# Editing a minibinder against a cupin domain

The starting design was an 83-residue helical minibinder, modelled against the strands and loops of a cupin domain-containing protein from Bacillota. Every structure and outcome here came from computational prediction, with nothing measured.

Target sequence: MIAKKEARSYVYVIKGVRRKTLAVGDKGLMSQFLLEEGAVLPLHSHPHEQIGYLQSGEIVLVIGEEEHLLQAGDSWAIPADMPHAARAVKDSAALEVFMPVRQDYLD

Starting binder: GERERLREIVRAIFDLKREGRSLKEIHDAVMERFGISKEKTITLALIAGYVLMKTPDASPEEAEAELIAYLDENYADMALRMD

Folding the sequences together gives this model.
Amino acid sequence: MIAKKEARSYVYVIKGVRRKTLAVGDKGLMSQFLLEEGAVLPLHSHPHEQIGYLQSGEIVLVIGEEEHLLQAGDSWAIPADMPHAARAVKDSAALEVFMPVRQDYLD
Amino acid sequence: GERERLREIVRAIFDLKREGRSLKEIHDAVMERFGISKEKTITLALIAGYVLMKTPDASPEEAEAELIAYLDENYADMALRMD
């Protein structure tokens, strides 16, 4: 199904981090995350596998206990229940696909 | 008290990052010394990385103060249990 860029609004995850759910399918959903320079998304986990792509900016992504410096064009896959965190080195935008559908992102 | 314990944790994290320690080494050392959770330690280490990148010429005292200010502004209720 098609989701136009104006179909949903951004919601705050934490200070400096907003998200907007884009396309929603039967098996997963895509969200966009906007991170302001310096924003830190604390270590967390969830039962959803997550595949991401950095559209713009630069982030430090922590998966488990390893840091990864990522530039626009880089991608990642984070297994279900794997702890992960992030820090925005500069203003950044990322696409994240969650599988299965992340129900708390449908509000 | 709680503020002095926080300053000790933050200082330890900065020292380890300046030594070039990996995130795993930082987590292991901080857990052993202070007993705080992985979630809190990794979050603090990420903020420390940001502070060092943003203000590379800051003194150790200035860097610690900046991290604590970041916590007060963004994570005011972050519970670092001393007990």

The binder's helix 3 laid Ile42 and Leu46 across a hydrophobic patch formed by target Val40, Leu43 and Val62. Helix 2 faced the target's acidic Glu65 and Glu67, while helix 4 reached its Lys15, Gly38 and Pro42. Each round edited the best binder so far, called the incumbent, and was judged against it.

## Round 1

Changing isoleucine 42 to alanine, leucine 46 to methionine and methionine 53 to lysine made predicted binding far inferior to the incumbent's. These helix 3 residues had covered target Leu43, Val62, Val40 and Val89. The variant could not be placed reliably, so lost hydrophobic coverage was only a plausible explanation.

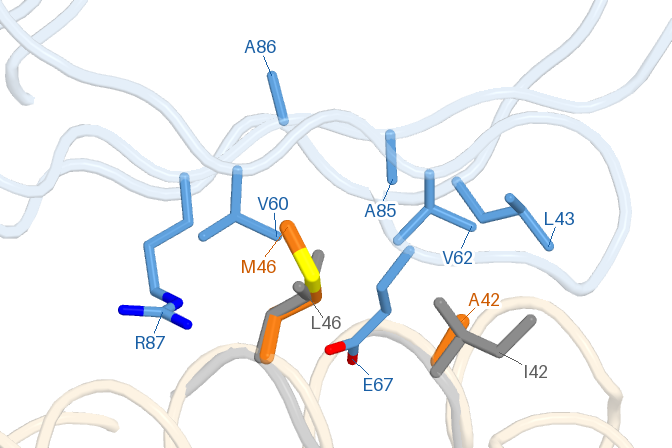
Leucine 46 to methionine and isoleucine 42 to alanine, with old side chains gray, new ones orange and target residues, including Leu43, Val62 and Arg87, blue. Each close-up shows one of several predicted models, with close polar atoms joined by dashes; the description keeps to bonds found in a majority of the models.

## Round 2

With glutamate 39 to lysine and tyrosine 70 to phenylalanine, the modelled variant behaved much like the incumbent. Position 39, on helix 3, still rested against target Leu43. On helix 4, removing the hydroxyl traded a hydrogen bond to the target's Gly38 backbone for packing on Gly38 and Val40, perhaps an even exchange. Neither edit was kept.

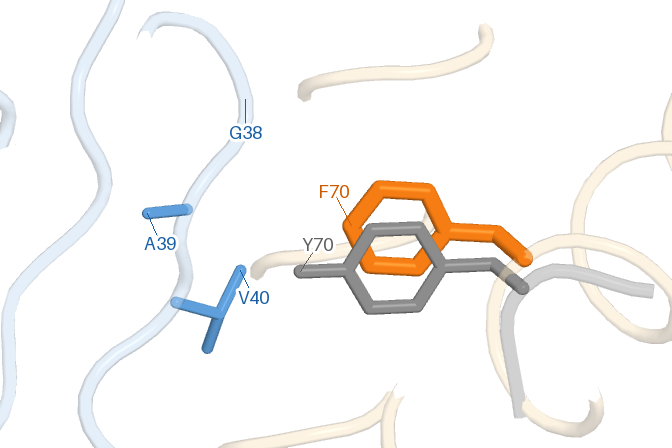
Tyrosine 70 to phenylalanine, beside target Gly38, Ala39 and Val40.

## Round 3

Lysine 17 to arginine and isoleucine 42 to phenylalanine were predicted to strengthen binding greatly. On helix 1, Arg17 formed a salt bridge with target Glu67, which lysine had only grazed. Phe42 kept target Leu43 and Val62 and also reached Glu65. Longer reach and a broader hydrophobic face could each have helped, and both edits entered the new incumbent.

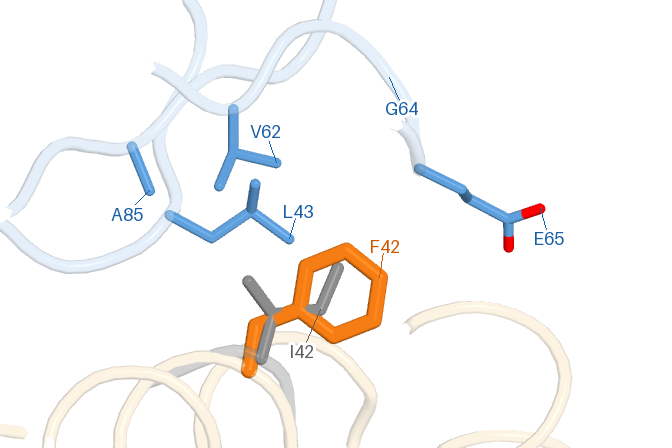
Isoleucine 42 to phenylalanine, beside target Leu43, Val62 and Glu65.

## Round 4

Arginine 17 to asparagine, leucine 46 to histidine and tyrosine 70 to histidine made the design bind far worse in the prediction. No dependable arrangement emerged. Asparagine could not preserve the salt bridge to target Glu67, and polar histidine probably suited target Val40 and Val62 less well than Leu46 had.

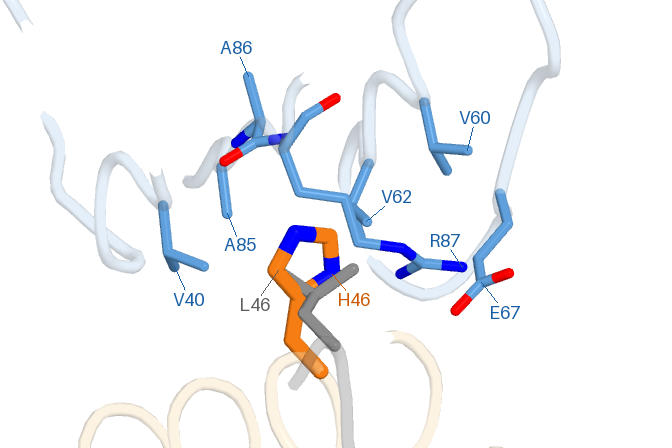
Leucine 46 to histidine, among target Val40, Val62 and Arg87.

## Round 5

Leucine 23 to isoleucine, glutamate 39 to alanine and tyrosine 70 to threonine marked a large computed regression. Leu23, on helix 2, had touched target Val62, Glu65 and Glu67, while Glu39 met target Leu43 and Tyr70 met target Gly38. Altered branching and shorter side chains may have loosened these contacts, but the variant's placement was uncertain.

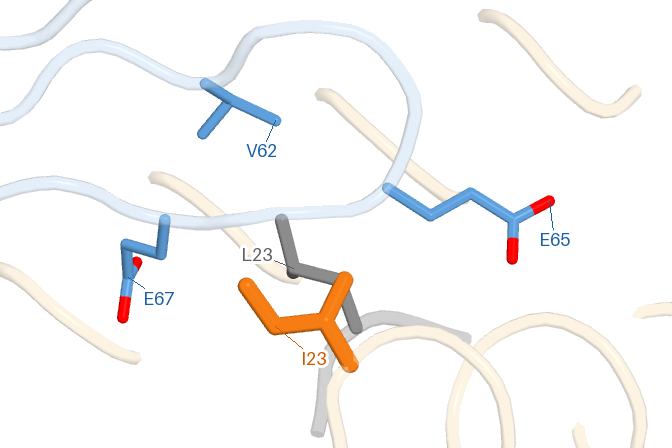
Leucine 23 to isoleucine, facing target Val62, Glu65 and Glu67.

## Round 6

Glutamate 39 to lysine, methionine 53 to glutamine and methionine 78 to leucine made predicted binding superior to the incumbent's. Lys39 stayed on target Leu43. Gln53 retained target Val89 while its amide added a hydrogen bond to Arg87. On helix 4, Leu78 gained target Pro42, and neighbouring Asp77 engaged target Ile14 and Lys15, although some other contacts of that helix lapsed. All three edits were carried forward, their separate contributions unresolved.

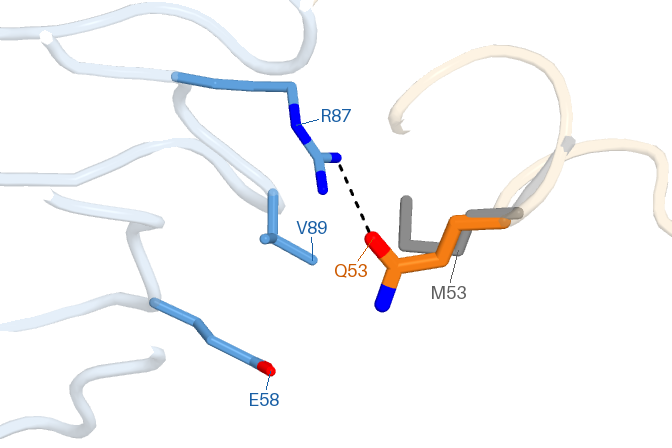
Methionine 53 to glutamine, near target Glu58, Arg87 and Val89.

## Round 7

The variant with threonine 41 to valine and alanine 58 to glycine was modelled as a severely compromised binder. Neither position, in helix 3 and a loop respectively, touched the target consistently before or after. The contacts did not explain the loss.

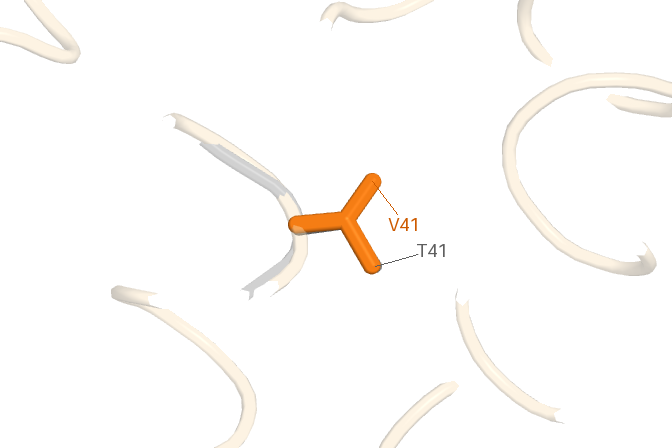
Threonine 41 to valine, with no target residue close enough to draw.

## Round 8

Isoleucine 13 to alanine and tyrosine 75 to isoleucine were expected to weaken binding sharply. Neither site held a steady target contact in the incumbent or the variant, yet binder Leu23 lost target Glu65, and binder Arg81 lost target Val13 and Ile14. Smaller side chains may have unsettled helices 1 and 4.

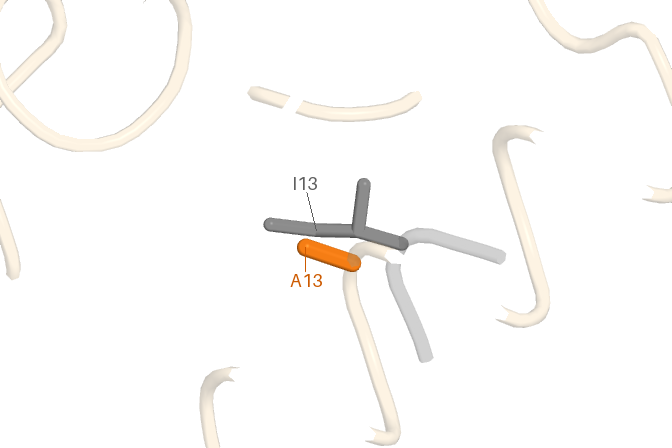
Isoleucine 13 to alanine, with no target residue within drawing range.

## Round 9

Isoleucine 13 to alanine, aspartate 15 to alanine and glutamine 53 to aspartate made computed binding far worse. Asp53 formed a salt bridge with target Arg87 but left Val89. Both helix 1 sites lay outside the interface, though binder Leu23 again lost target Glu65, hinting at an indirect effect of trimming Ile13.

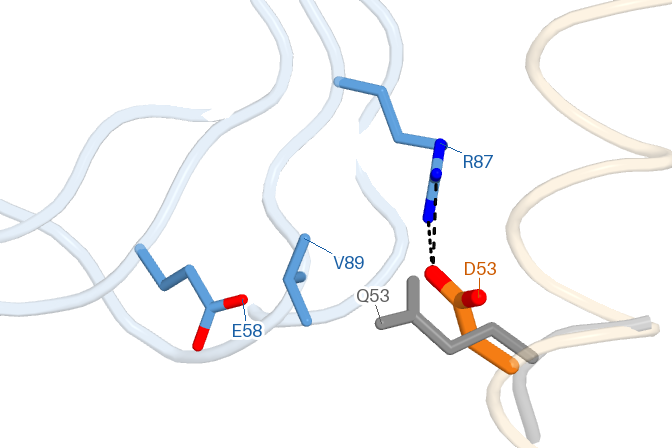
Glutamine 53 to aspartate, near target Glu58, Arg87 and Val89.

## Round 10

Glutamine 53 to isoleucine and arginine 81 to tryptophan brought a predicted step down from the incumbent. Ile53 could not hydrogen-bond to target Arg87. On helix 4, Trp81 spread over target Ile14, Leu41, Pro42 and His44 but gave up arginine's bond to the Val13 backbone. The extra packing apparently did not repay the lost hydrogen bonds.

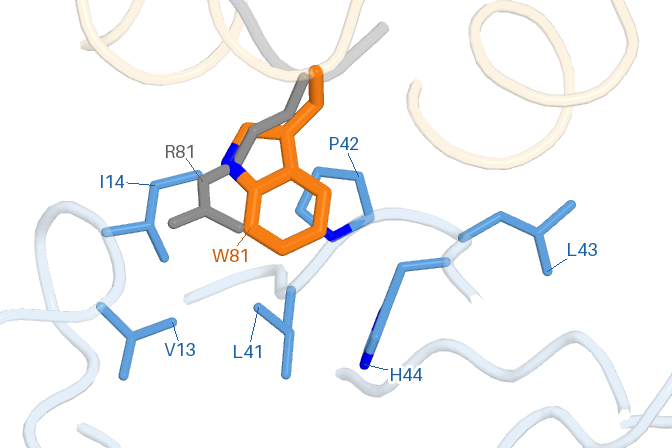
Arginine 81 to tryptophan, beside target Val13, Ile14, Pro42 and His44.

## Round 11

Isoleucine 13 to alanine and histidine 27 to serine left modelled binding far inferior to the incumbent's. His27, on helix 2, had only brushed target Glu65, so serine forfeited little directly. Every Ala13 variant had fared badly and separated binder Leu23 from target Glu65, suggesting a supporting role for Ile13, although it was never edited alone.

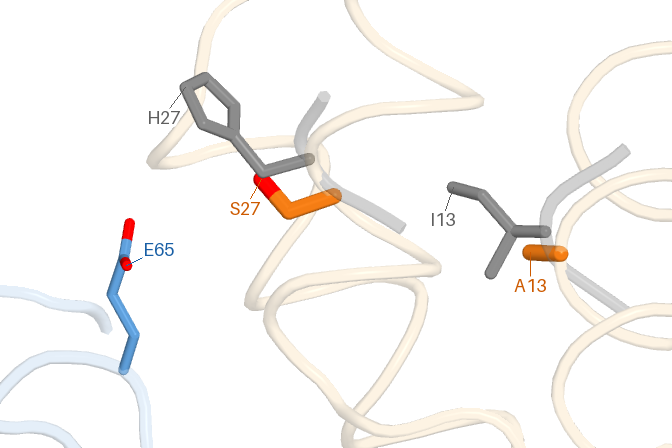
Histidine 27 to serine and isoleucine 13 to alanine, with target Glu65.

## Round 12

With arginine 17 to lysine, phenylalanine 42 to isoleucine and glutamine 53 to glutamate, the variant behaved as a weaker binder in the prediction. The two reversions surrendered the salt bridge to target Glu67 and position 42's packing on target Val62 and Glu65. Glu53 paired with target Arg87, seemingly without making up the difference.

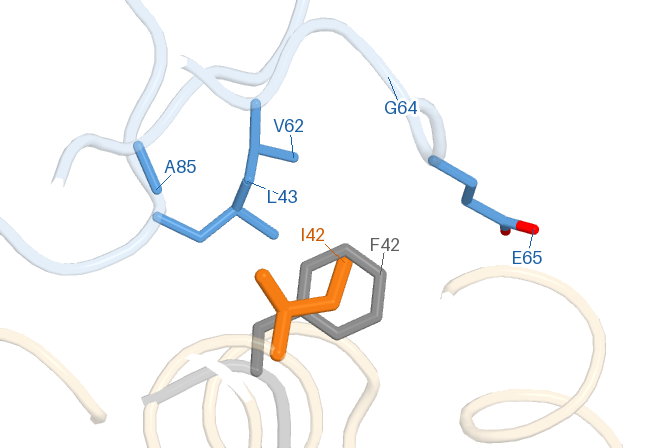
Phenylalanine 42 to isoleucine, beside target Leu43, Val62 and Glu65.

## Round 13

Lysine 24 to glutamate, lysine 39 to glutamine and leucine 46 to isoleucine were predicted to weaken binding greatly. Glu24, on helix 2, put a negative charge beside target Glu65, making repulsion a likely contributor. Gln39 added a hydrogen bond to the target's Leu43 backbone, while Ile46 kept its packing partners but lost the backbone hydrogen bond with target Arg87.

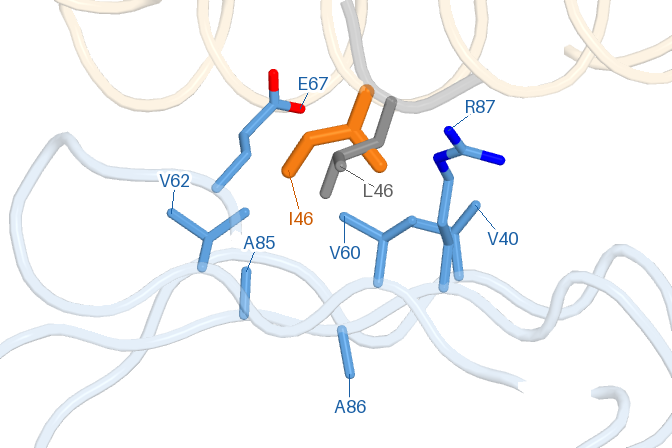
Leucine 46 to isoleucine, among target Val40, Val62 and Arg87.

## Round 14

Leucine 23 to isoleucine, lysine 24 to tyrosine and aspartate 77 to glutamate made the modelled design bind far worse. Ile23 lost target Val62 and Glu65, possibly because isoleucine branches nearer the backbone. Tyr24 and Glu77 preserved their predecessors' contacts, although tyrosine removed a positive charge beside the acidic patch.

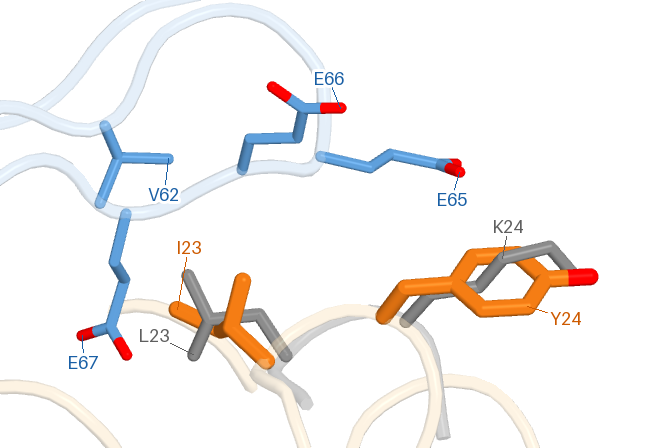
Leucine 23 to isoleucine and lysine 24 to tyrosine, facing target Val62, Glu65 and Glu67.

## Round 15

Glutamine 53 to aspartate and alanine 58 to glycine produced essentially no change in computed binding. Asp53 again exchanged its contacts for a salt bridge with target Arg87, and Gly58 stayed off the interface. Neither was kept, but their apparent tolerance pointed suspicion toward Val41 in round 7 and the helix 1 edits in round 9.

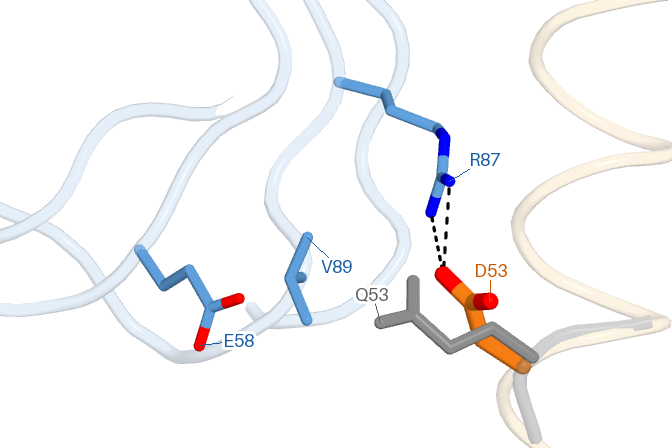
Glutamine 53 to aspartate, with target Glu58, Arg87 and Val89.

## Round 16

Leucine 23 to methionine and lysine 38 to arginine made expected binding inferior to the incumbent's. Met23 retained only target Glu67. On helix 3, Arg38 stayed against target Leu43 but lost lysine's salt bridge to Glu65. Conserving hydrophobicity and charge was apparently insufficient when the shapes changed.

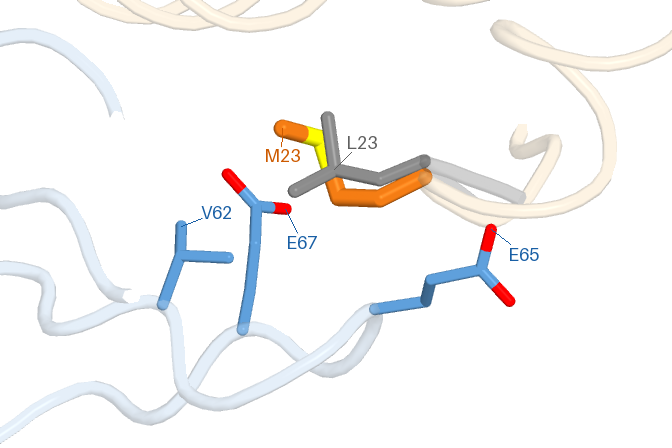
Leucine 23 to methionine, facing target Val62, Glu65 and Glu67.

## Round 17

The variant with leucine 46 to phenylalanine and arginine 81 to leucine was modelled as a much poorer binder. Phe46 reached additional target residues, Val60, Ala85 and Ala86, but Leu81 let go of the target and binder Gln53 lost its bond to target Arg87. Either the bulkier ring or the loosened helix 4 could have been responsible.

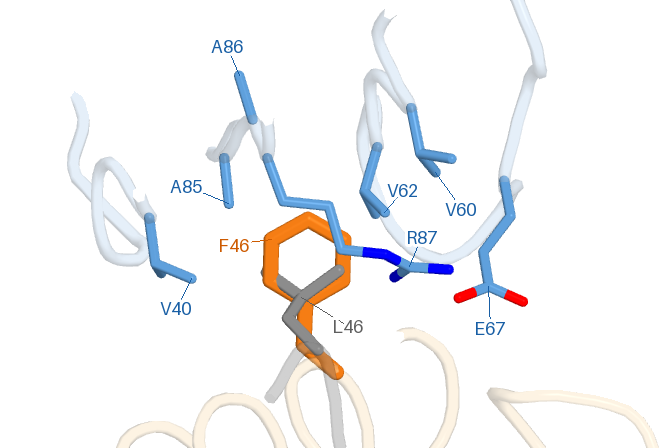
Leucine 46 to phenylalanine, among target Val40, Val60, Val62 and Arg87.

## Round 18

Leucine 23 to valine, phenylalanine 42 to tyrosine and lysine 54 to glutamate were predicted to weaken binding severely. The complex was too uncertain for new contacts to be read. Plausible costs included shorter reach at position 23, a hydroxyl near the hydrophobic patch, and charge reversal where Lys54, on helix 3, had paired with target Glu37.

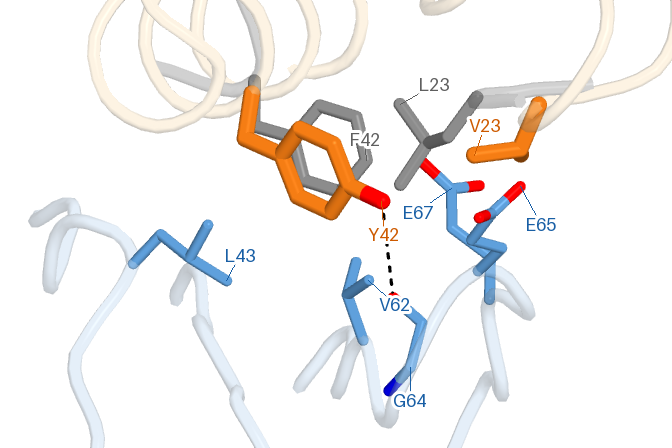
Phenylalanine 42 to tyrosine and leucine 23 to valine, beside target Leu43, Val62, Glu65 and Glu67.

## The final design and what the target wanted

The best design was the incumbent from round 6: GERERLREIVRAIFDLRREGRSLKEIHDAVMERFGISKKKTFTLALIAGYVLQKTPDASPEEAEAELIAYLDENYADLALRMD

It carried Arg17 and Phe42 from round 3, plus Lys39, Gln53 and Leu78. Its interface was confidently modelled, and its predicted binding was far better than the starting design's.

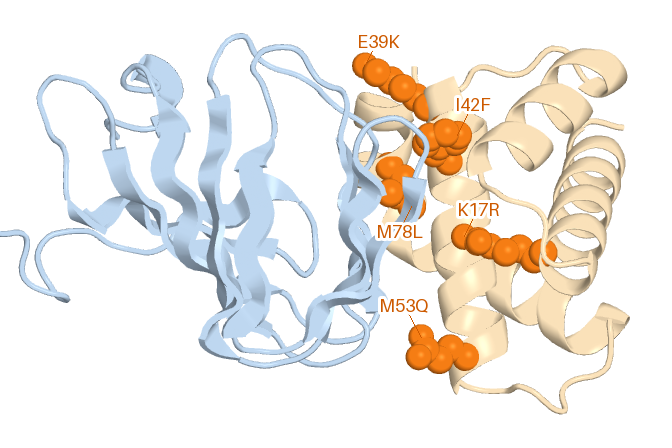
The whole final complex, with the target pale blue, the binder pale orange and side chains that differ from the start as orange spheres.

The predictions favored a hydrophobic centre, with binder Leu23, Phe42 and Leu46 gathered around target Val62 and extending to Leu43 and Val40. Around it they favored positive side chains facing the target's acids: Arg17 at Glu67, Lys24 and Lys38 at Glu65, and Lys54 at Glu37. Target Arg87 suited a polar partner at binder position 53, with glutamine retained and aspartate apparently tolerated. Along helix 4, the favored design used Tyr70, Asp77 and Arg81 to hydrogen-bond to the target's backbone, and Leu78 to cover its Pro42.

The predictions disfavored variants that replaced binder Leu23, Leu46 or Arg81, put acids beside target Glu65 or Glu37, or altered binder Ile13 or Thr41 away from the interface. Because edits always came in groups, these preferences remained inferences. Even so, neither a chemically similar replacement nor extra contacts guaranteed that predicted binding would hold.